The target, a polymerase nucleotidyl transferase domain-containing protein, presented a chemically mixed site. Aromatic and aliphatic side chains lay among acidic helix residues and basic loop residues, so a binder had to cover nonpolar surface without burying charges that lacked partners. Variants of a 63-residue minibinder were each built on, and compared with, the best design so far, called the incumbent. All structures and binding effects described here were computed, not measured.

Target sequence: MENMEDFKADLTKLSSLQIVRKHVFNGQSKILCEDMVYELKEEICSYLNIDFNDVVLVGSGKMGFSIKPSRRYGEFNDDSDLDIAIVSPHLFHTVWKEAFSYKKSRAYWPDSDSFFQFLAAGWVRPDKLPSSKYFEFTGHWWNFFNKVTSSAKYGPYKIRAGLYQSWFFLEEYQKICVEQCIDEVKK

Starting binder sequence: FFDDFDSEDKRQIYESFKRAVENGQSTTPESAFSFSVFMLEIDDKDKELKDEATDLMKDLGFI

Predicted structure:
């Protein structure tokens, strides 16, 4: 796989941030054609009312292979997810205010401590949100992404997304596995 | 999504951070912040790794 060989070559030549920008954010998906990526991003940005260019396909759905240590350089397959990163300071702030108010109400929320820890790192993890029974954003988020998944418009893959406060926090998260790959070639 | 890191992933990411520290490469506050974000993934199912990572961060003075 030519893109995988280019990634490996860059591990000794570029910084982790440069590799994230070059291989994760820049260029076309190796899995979805350009029209499918456009349609997926358009659906998401229209539903969430966010900027089209702040919705990006990441992970093995973008690169065509995984960089997680246990699956490093494993090719994208039918069991793989399509991972979406969404950057919105405005939506992030809205979710923060609603989550804070929900926490103050002392309603049931077993993952609240974990949620706020990730929030402080600039990341809303949708799997840590309060129950959709009591928190509307949870229902809106999962109903939408489950509908997109079940439509099969983008293949048989589960489509999941995370929400980031800024490109800074998204970039910091994406560097974790890249830095591990760099270490692996140096040891 | 973020729960996609299995125990081997977590161990290998930790070992890479530890090697960088030992080699004098990643002791800046920004490096510690990125690793602290990663540590949020290490839950009670990974107790031994959690204890090791916590001890390292204490030794570095970040917690």
């Amino acid at each position: 796989m030519e893109n995988m060989e280019d990634f490996k070559a860059d591990l000794t030549k570029l910084s982790s941030l440069q590799i994230v920008r070059k291989h994760v954010f820049n260029g076309q998906s190796k899995i979805l054609c350009e029209d499918m990526v456009y349609e997926l991003k358009e659906e998401i940005c229209s539903y969430l009312n966010i900027d089209f260019n702040d919705v990006v396909l990441v992970g093995s759905g973008k690169m065509g292979f995984s960089i997680k240590p246990s699956r490093r350089y494993g090719e994208f397959n039918d069991d793989s997810d399509l991972d979406i990163a969404i950057v919105s300071p405005h939506l992030f702030h809205t979710v923060w205010k609603e989550a804070f108010s929900y926490k103050k109400s002392r309603a049931y929320w077993p993952d609240s401590d974990s949620f706020f820890q990730f929030l402080a790192a600039g990341w809303v993890r949708p799997d840590k949100l309060p129950s959709s029974k009591y928190f509307e954003f949870t229902g809106h988020w999962w109903n939408f992404f489950n509908k997109v998944t079940s439509s099969a418009k983008y293949g048989p893959y589960k489509i999941r997304a995370g929400l980031y406060q800024s490109w800074f926090f998204l970039e910091e998260y994406q560097k974790i596995c890249v830095e591990q790959c760099i270490d692996e070639v140096k040891k | 999504f973020f729960d996609d890191f299995d125990s081997e992933d977590k161990r290998q990411i930790y070992e890479s951070f530890k090697r960088a520290v030992e080699n004098g490469q990643s002791t800046t506050p920004e490096s510690a912040f990125s690793f602290s974000v990663f540590m949020l993934e290490i839950d009670d199912k990974d107790k031994e790794l959690k204890d090791e990572a916590t001890d390292l961060m204490k030794d570095l003075g970040f917690i």

## Variant 1: Ile13Phe

The Ile13Phe variant was predicted to bind more weakly than the starting design. Ile13, in the binder's first helix, had nestled against target Pro69, Ile176 and Gln180. The variant could not be placed reliably, but an aromatic ring may have been too bulky for this space.

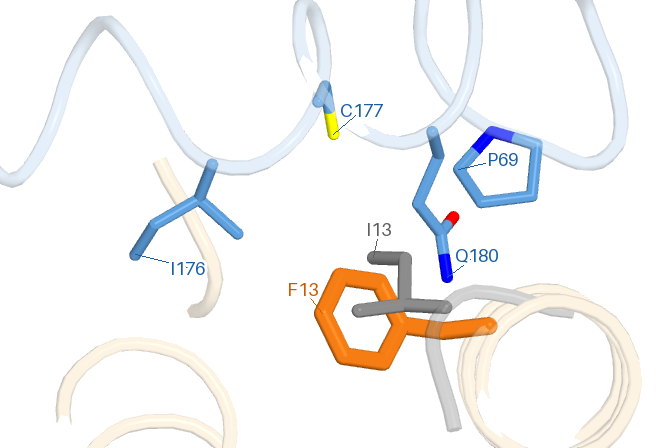
Ile13Phe is shown with the old side chain gray, the new one orange, and target Pro69, Ile176, Cys177 and Gln180 blue. Dashes in these pictures mark polar contacts in a single prediction; some don't hold up in repeat predictions, and the text doesn't count them.

## Variant 2: Asp4Gly

Asp4Gly left predicted binding essentially unchanged and was not kept. This swap in the binder's N-terminal loop removed a negative charge near target Asp83, while a backbone hydrogen bond moved from target Arg71 to Lys68. Added flexibility may have offset any relief of repulsion.

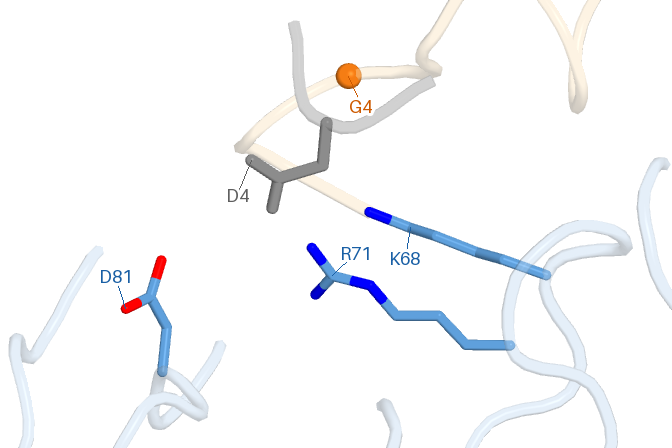
Asp4Gly is shown with target Lys68, Arg71 and Asp81.

## Variant 3: Phe2Trp

Phe2Trp gave a poorer predicted binder. The original loop phenylalanine had rested against target Trp123. No dependable complex emerged with tryptophan, whose larger ring may have fitted less well.

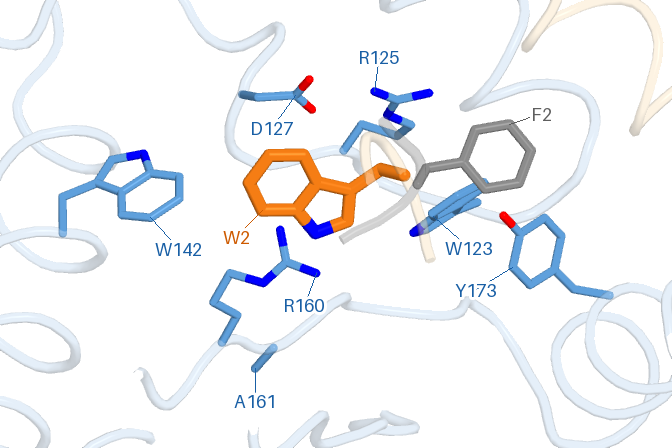
Phe2Trp is shown with target residues including Trp123, Arg160 and Ala161.

## Variant 4: Glu8Leu

With Glu8Leu, the design was predicted to bind far more weakly. Glu8, in the first helix, had contacted target Ser70, and the variant's placement was uncertain. That modest contact did not explain so large a loss.

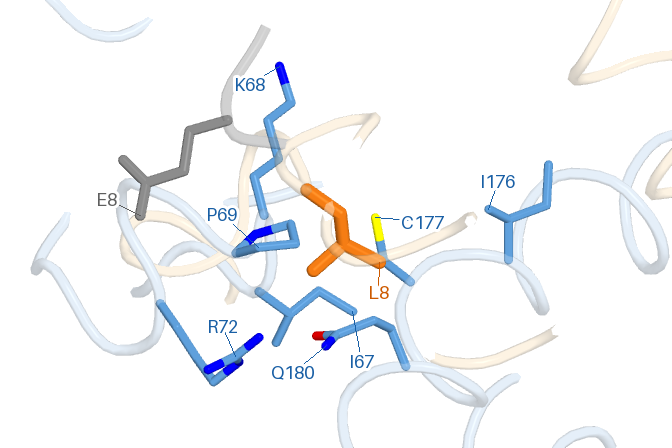
Glu8Leu is overlaid on the incumbent's pose, with target Lys68, Pro69 and Arg72.

## Variant 5: Phe2Ile

Phe2Ile produced a much poorer predicted binder, with no reliable binding geometry. A branched aliphatic side chain probably could not reproduce the aromatic contact with target Trp123.

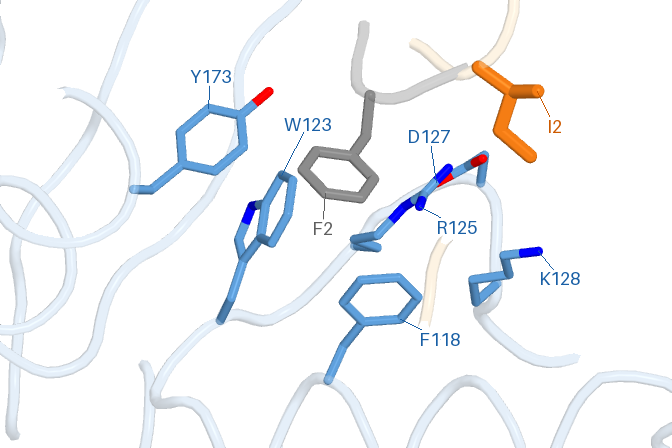
Phe2Ile is overlaid on the incumbent's pose, with target Phe118, Trp123 and Tyr173.

## Variant 6: Phe2Leu

The Phe2Leu variant was predicted to bind more weakly. It too gave up the ring that met target Trp123 and could not be positioned with confidence. Together, the swaps here suggested that phenylalanine's shape mattered beyond its hydrophobicity.

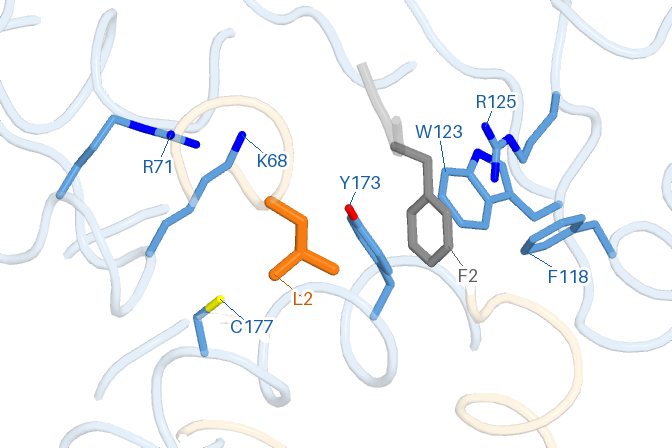
Phe2Leu is overlaid on the incumbent's pose, with target Trp123, Arg125 and Tyr173.

## Variant 7: Ala20Arg

The Ala20Arg variant was predicted to bind far more tightly and became the incumbent. Alanine, in the first helix, had made no persistent target contact, whereas arginine formed salt bridges with target Glu179 and Asp183. Binder Ser16 and Arg19 lost their polar links to Asp83, but reaching this acidic patch with a long cationic side chain apparently outweighed that cost.

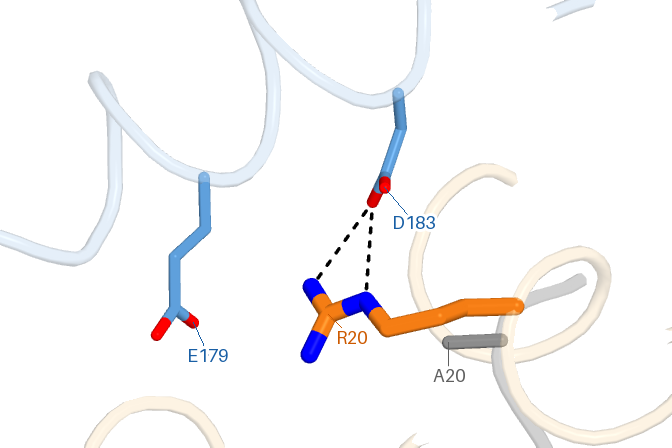
Ala20Arg is shown with target Glu179 and Asp183.

## Variant 8: Asp3Gly

Asp3Gly yielded a poorer predicted binder. The loop aspartate had only grazed target Tyr173, and glycine merely brushed target Arg125. Binder Phe1 lost contact with target Arg160, while binder Ser16 and Arg19 regained their links to target Asp183. These mixed changes offered no clear explanation.

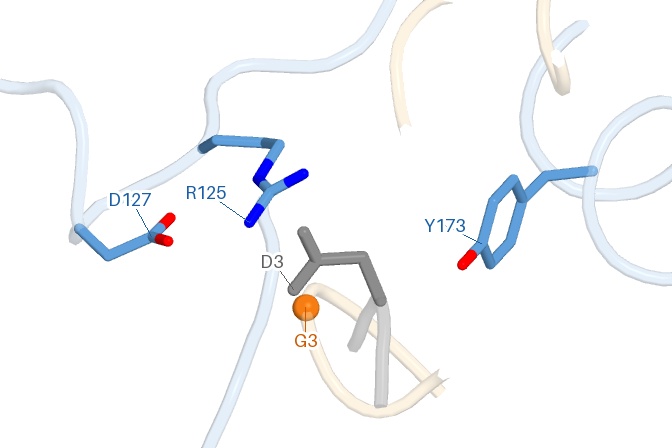
Asp3Gly is shown with target Arg125, Asp127 and Tyr173.

## Variant 9: Ile13Tyr/Ser16Asn

Ile13Tyr/Ser16Asn was predicted to bind much more weakly. In the first helix, tyrosine kept isoleucine's neighbours, and asparagine still hydrogen-bonded to target Gln180 but shifted its packing from target Asp183 to Glu184. The binder's loop lost the salt bridge from Asp4 to target Arg160 and the hydrogen bond from Asp6 to target Ser70. Crowding at position 13 would agree with Ile13Phe, although neither swap was tested alone.

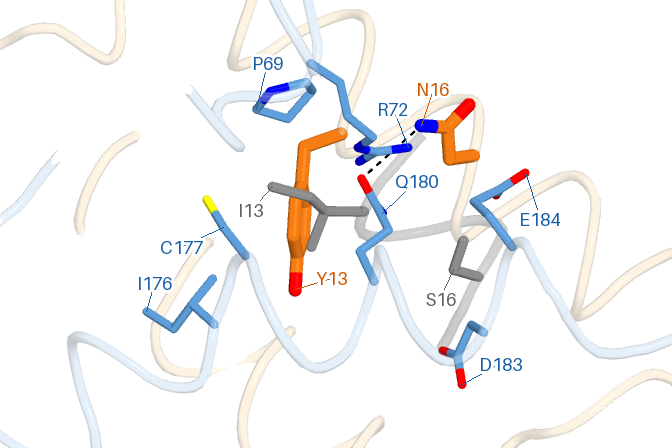
Ile13Tyr/Ser16Asn is shown with target residues including Pro69, Ile176, Gln180 and Glu184.

## Variant 10: Phe33Asn

Phe33Asn made a better predicted binder and was carried forward. Phenylalanine, in the second helix, had lain against target Phe168, Phe169 and Glu172, of which asparagine retained only Glu172. However, binder Ser34 gained hydrogen bonds to target Glu172 and the Ile176 backbone, and binder Val37 reached target Tyr173. The smaller polar residue may have let the helix settle more favorably.

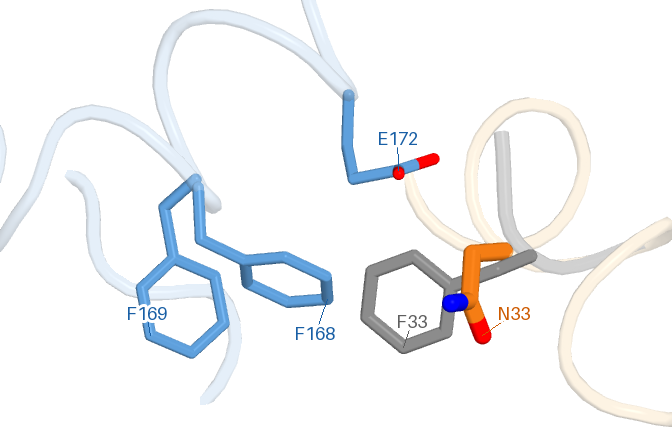
Phe33Asn is shown with target Phe168, Phe169 and Glu172.

## Variant 11: Asp3Gly/Val37Ile

Asp3Gly/Val37Ile was predicted to bind more tightly, and both swaps entered the incumbent. Where aspartate had skimmed target Arg125, the glycine backbone hydrogen-bonded to target Tyr173. In the second helix, isoleucine kept valine's contact with Tyr173 and exchanged target Ile176 for Glu172. Asp3Gly alone had been unfavorable, but that preceded Phe33Asn, so the gain could not be assigned to either swap.

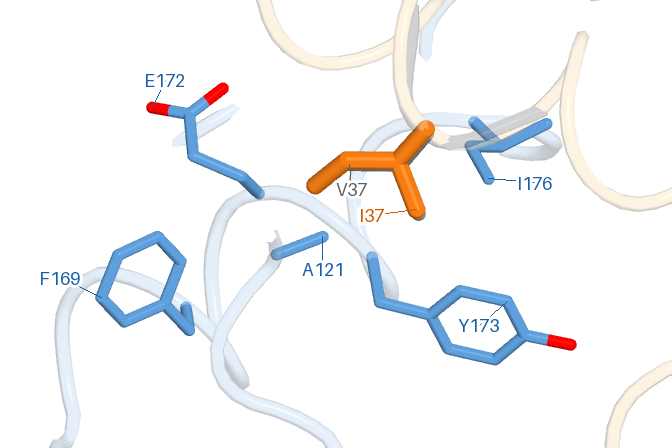
Val37Ile is shown with target residues including Glu172, Tyr173 and Ile176.

## Variant 12: Asp9Tyr

A far poorer predicted binder resulted from Asp9Tyr. Asp9, in the first helix, had sat against target Pro69 and hydrogen-bonded to the side chain and backbone of target Ser70. The variant gave no trustworthy arrangement, and a bulky phenol probably could not replace the compact carboxylate against this loop.

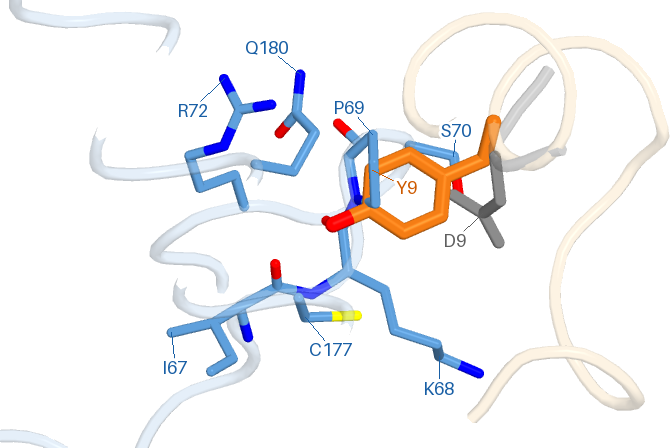
Asp9Tyr is overlaid on the incumbent's pose, with target Lys68, Pro69 and Ser70.

## Variant 13: Asp4Tyr/Gln12His

The Asp4Tyr/Gln12His variant was predicted to bind far more weakly. Tyrosine added packing against target Lys68, Asp83, Trp123 and Tyr173 but forfeited the salt bridge to target Arg160, and binder Gly3 and Asp6 lost their hydrogen bonds to the target. Histidine, in the first helix, preserved glutamine's contact with target Pro69. Disruption of the loop's polar contacts was a plausible cause, though the swaps were not separated.

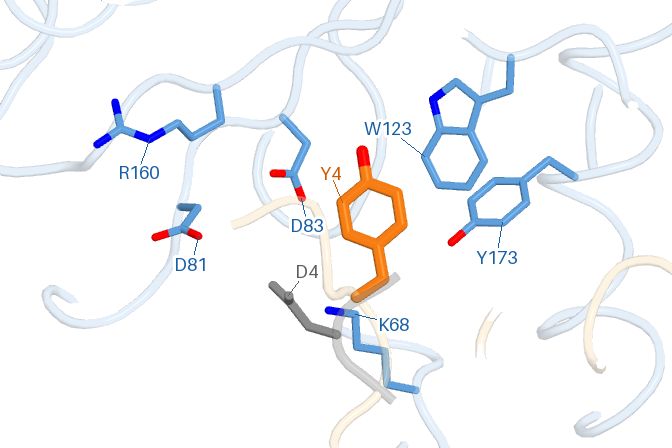
Asp4Tyr is shown with target residues including Lys68, Asp83, Trp123 and Arg160.

## Variant 14: Ser34Ile

Ser34Ile was a poorer predicted binder. Serine, in the second helix, had hydrogen-bonded to the backbone and side chain of target Glu172. Isoleucine kept the contacts with target Lys175 and Ile176 and added Glu179, but this packing apparently did not compensate for the missing hydroxyl.

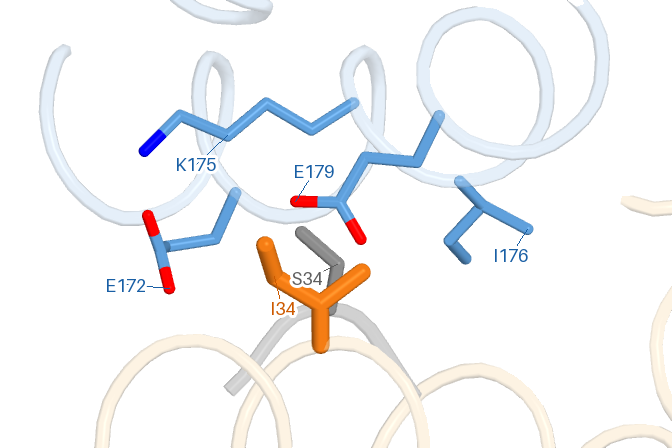
Ser34Ile is shown with target Glu172, Lys175, Ile176 and Glu179.

## Variant 15: Glu30Ser/Leu40Pro

With Glu30Ser/Leu40Pro, the design was predicted to bind much more weakly. In the second helix, Glu30 had lacked a stable target partner, whereas Leu40 had covered target Gln117 and Phe118. No reliable complex was obtained. Proline may have distorted the helix, but a contribution from Glu30Ser could not be excluded.

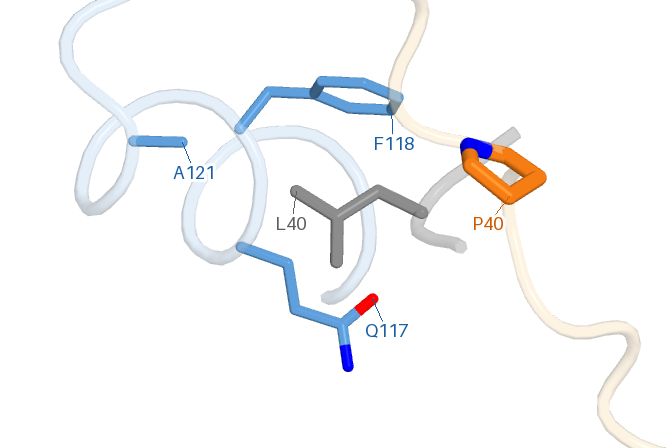
Leu40Pro is overlaid on the incumbent's pose, with target Gln117, Phe118 and Ala121.

## Variant 16: Phe1Leu/Gly3Asp

Phe1Leu/Gly3Asp was predicted to bind about as tightly as the incumbent, which was retained. Phenylalanine had scarcely reached target Arg160, while leucine lay against it and bonded to it through the backbone. Restoring aspartate removed the hydrogen bond to target Tyr173. These effects may have cancelled, or both may have been small.

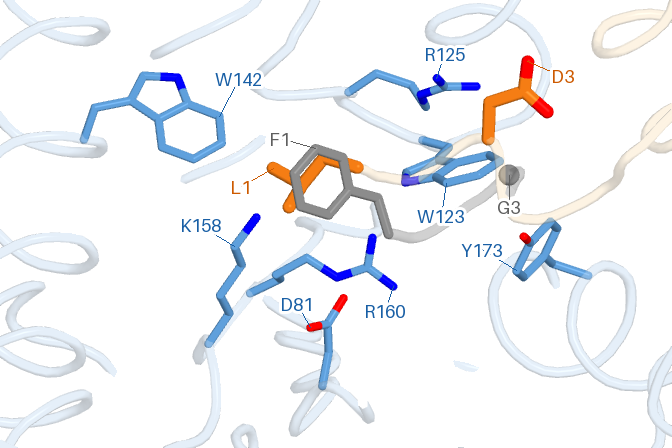
Phe1Leu/Gly3Asp is shown with target residues including Arg125, Arg160 and Tyr173.

## Variant 17: Phe38Trp

Phe38Trp gave a much poorer predicted binder. Either ring at this second-helix position contacted target Ile176. With tryptophan, however, binder Phe2 left target Trp123, binder Gly3 lost its bond to target Tyr173, and binder Ser16 switched from target Gln180 to Asp183. The larger ring may have shifted the binder enough to disturb distant contacts.

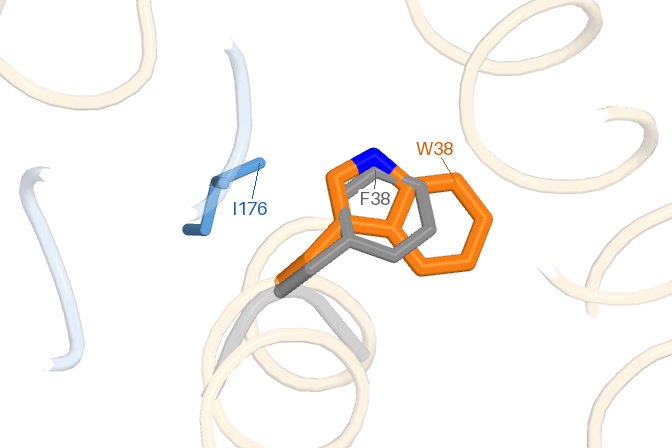
Phe38Trp is shown with target Ile176.

## Final design and site preferences

The best design was variant 11, which carried Asp3Gly/Ala20Arg/Phe33Asn/Val37Ile and was predicted to bind far more tightly than the start.

Final binder sequence: FFGDFDSEDKRQIYESFKRRVENGQSTTPESANSFSIFMLEIDDKDKELKDEATDLMKDLGFI

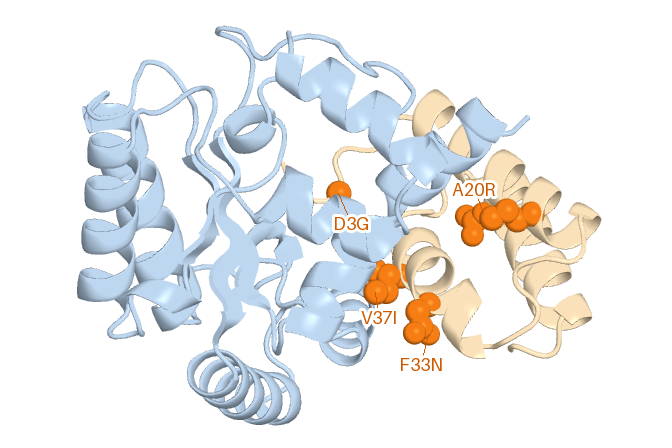
The final complex is shown with the target pale blue, the binder pale orange, and side chains that differ from the start as orange spheres.

In the binder's N-terminal loop, the predictions favored phenylalanine at position 2, against target Trp123, Ala161 and Gly162, while preferences at positions 1 and 3 were less clear. In the first helix, they favored a compact hydrogen-bond acceptor, Asp9, at target Ser70, and an aliphatic Ile13 between target Pro69 and Ile176. The largest predicted gain came from a long cation, Arg20, facing target Glu179 and Asp183.

In the second helix, the predictions favored the small polar residues Asn33 and Ser34 beside target Glu172. Hydrophobic Ile37, Phe38 and Leu40 covered target Tyr173, Ile176 and Phe118, respectively. The predictions argued against larger aromatic side chains at binder positions 2, 9, 13 and 38, and against aliphatic replacements for binder Phe2, Glu8 or Ser34. Tyrosine at position 4 and proline at position 40 also appeared unfavorable, though only on the evidence of paired swaps.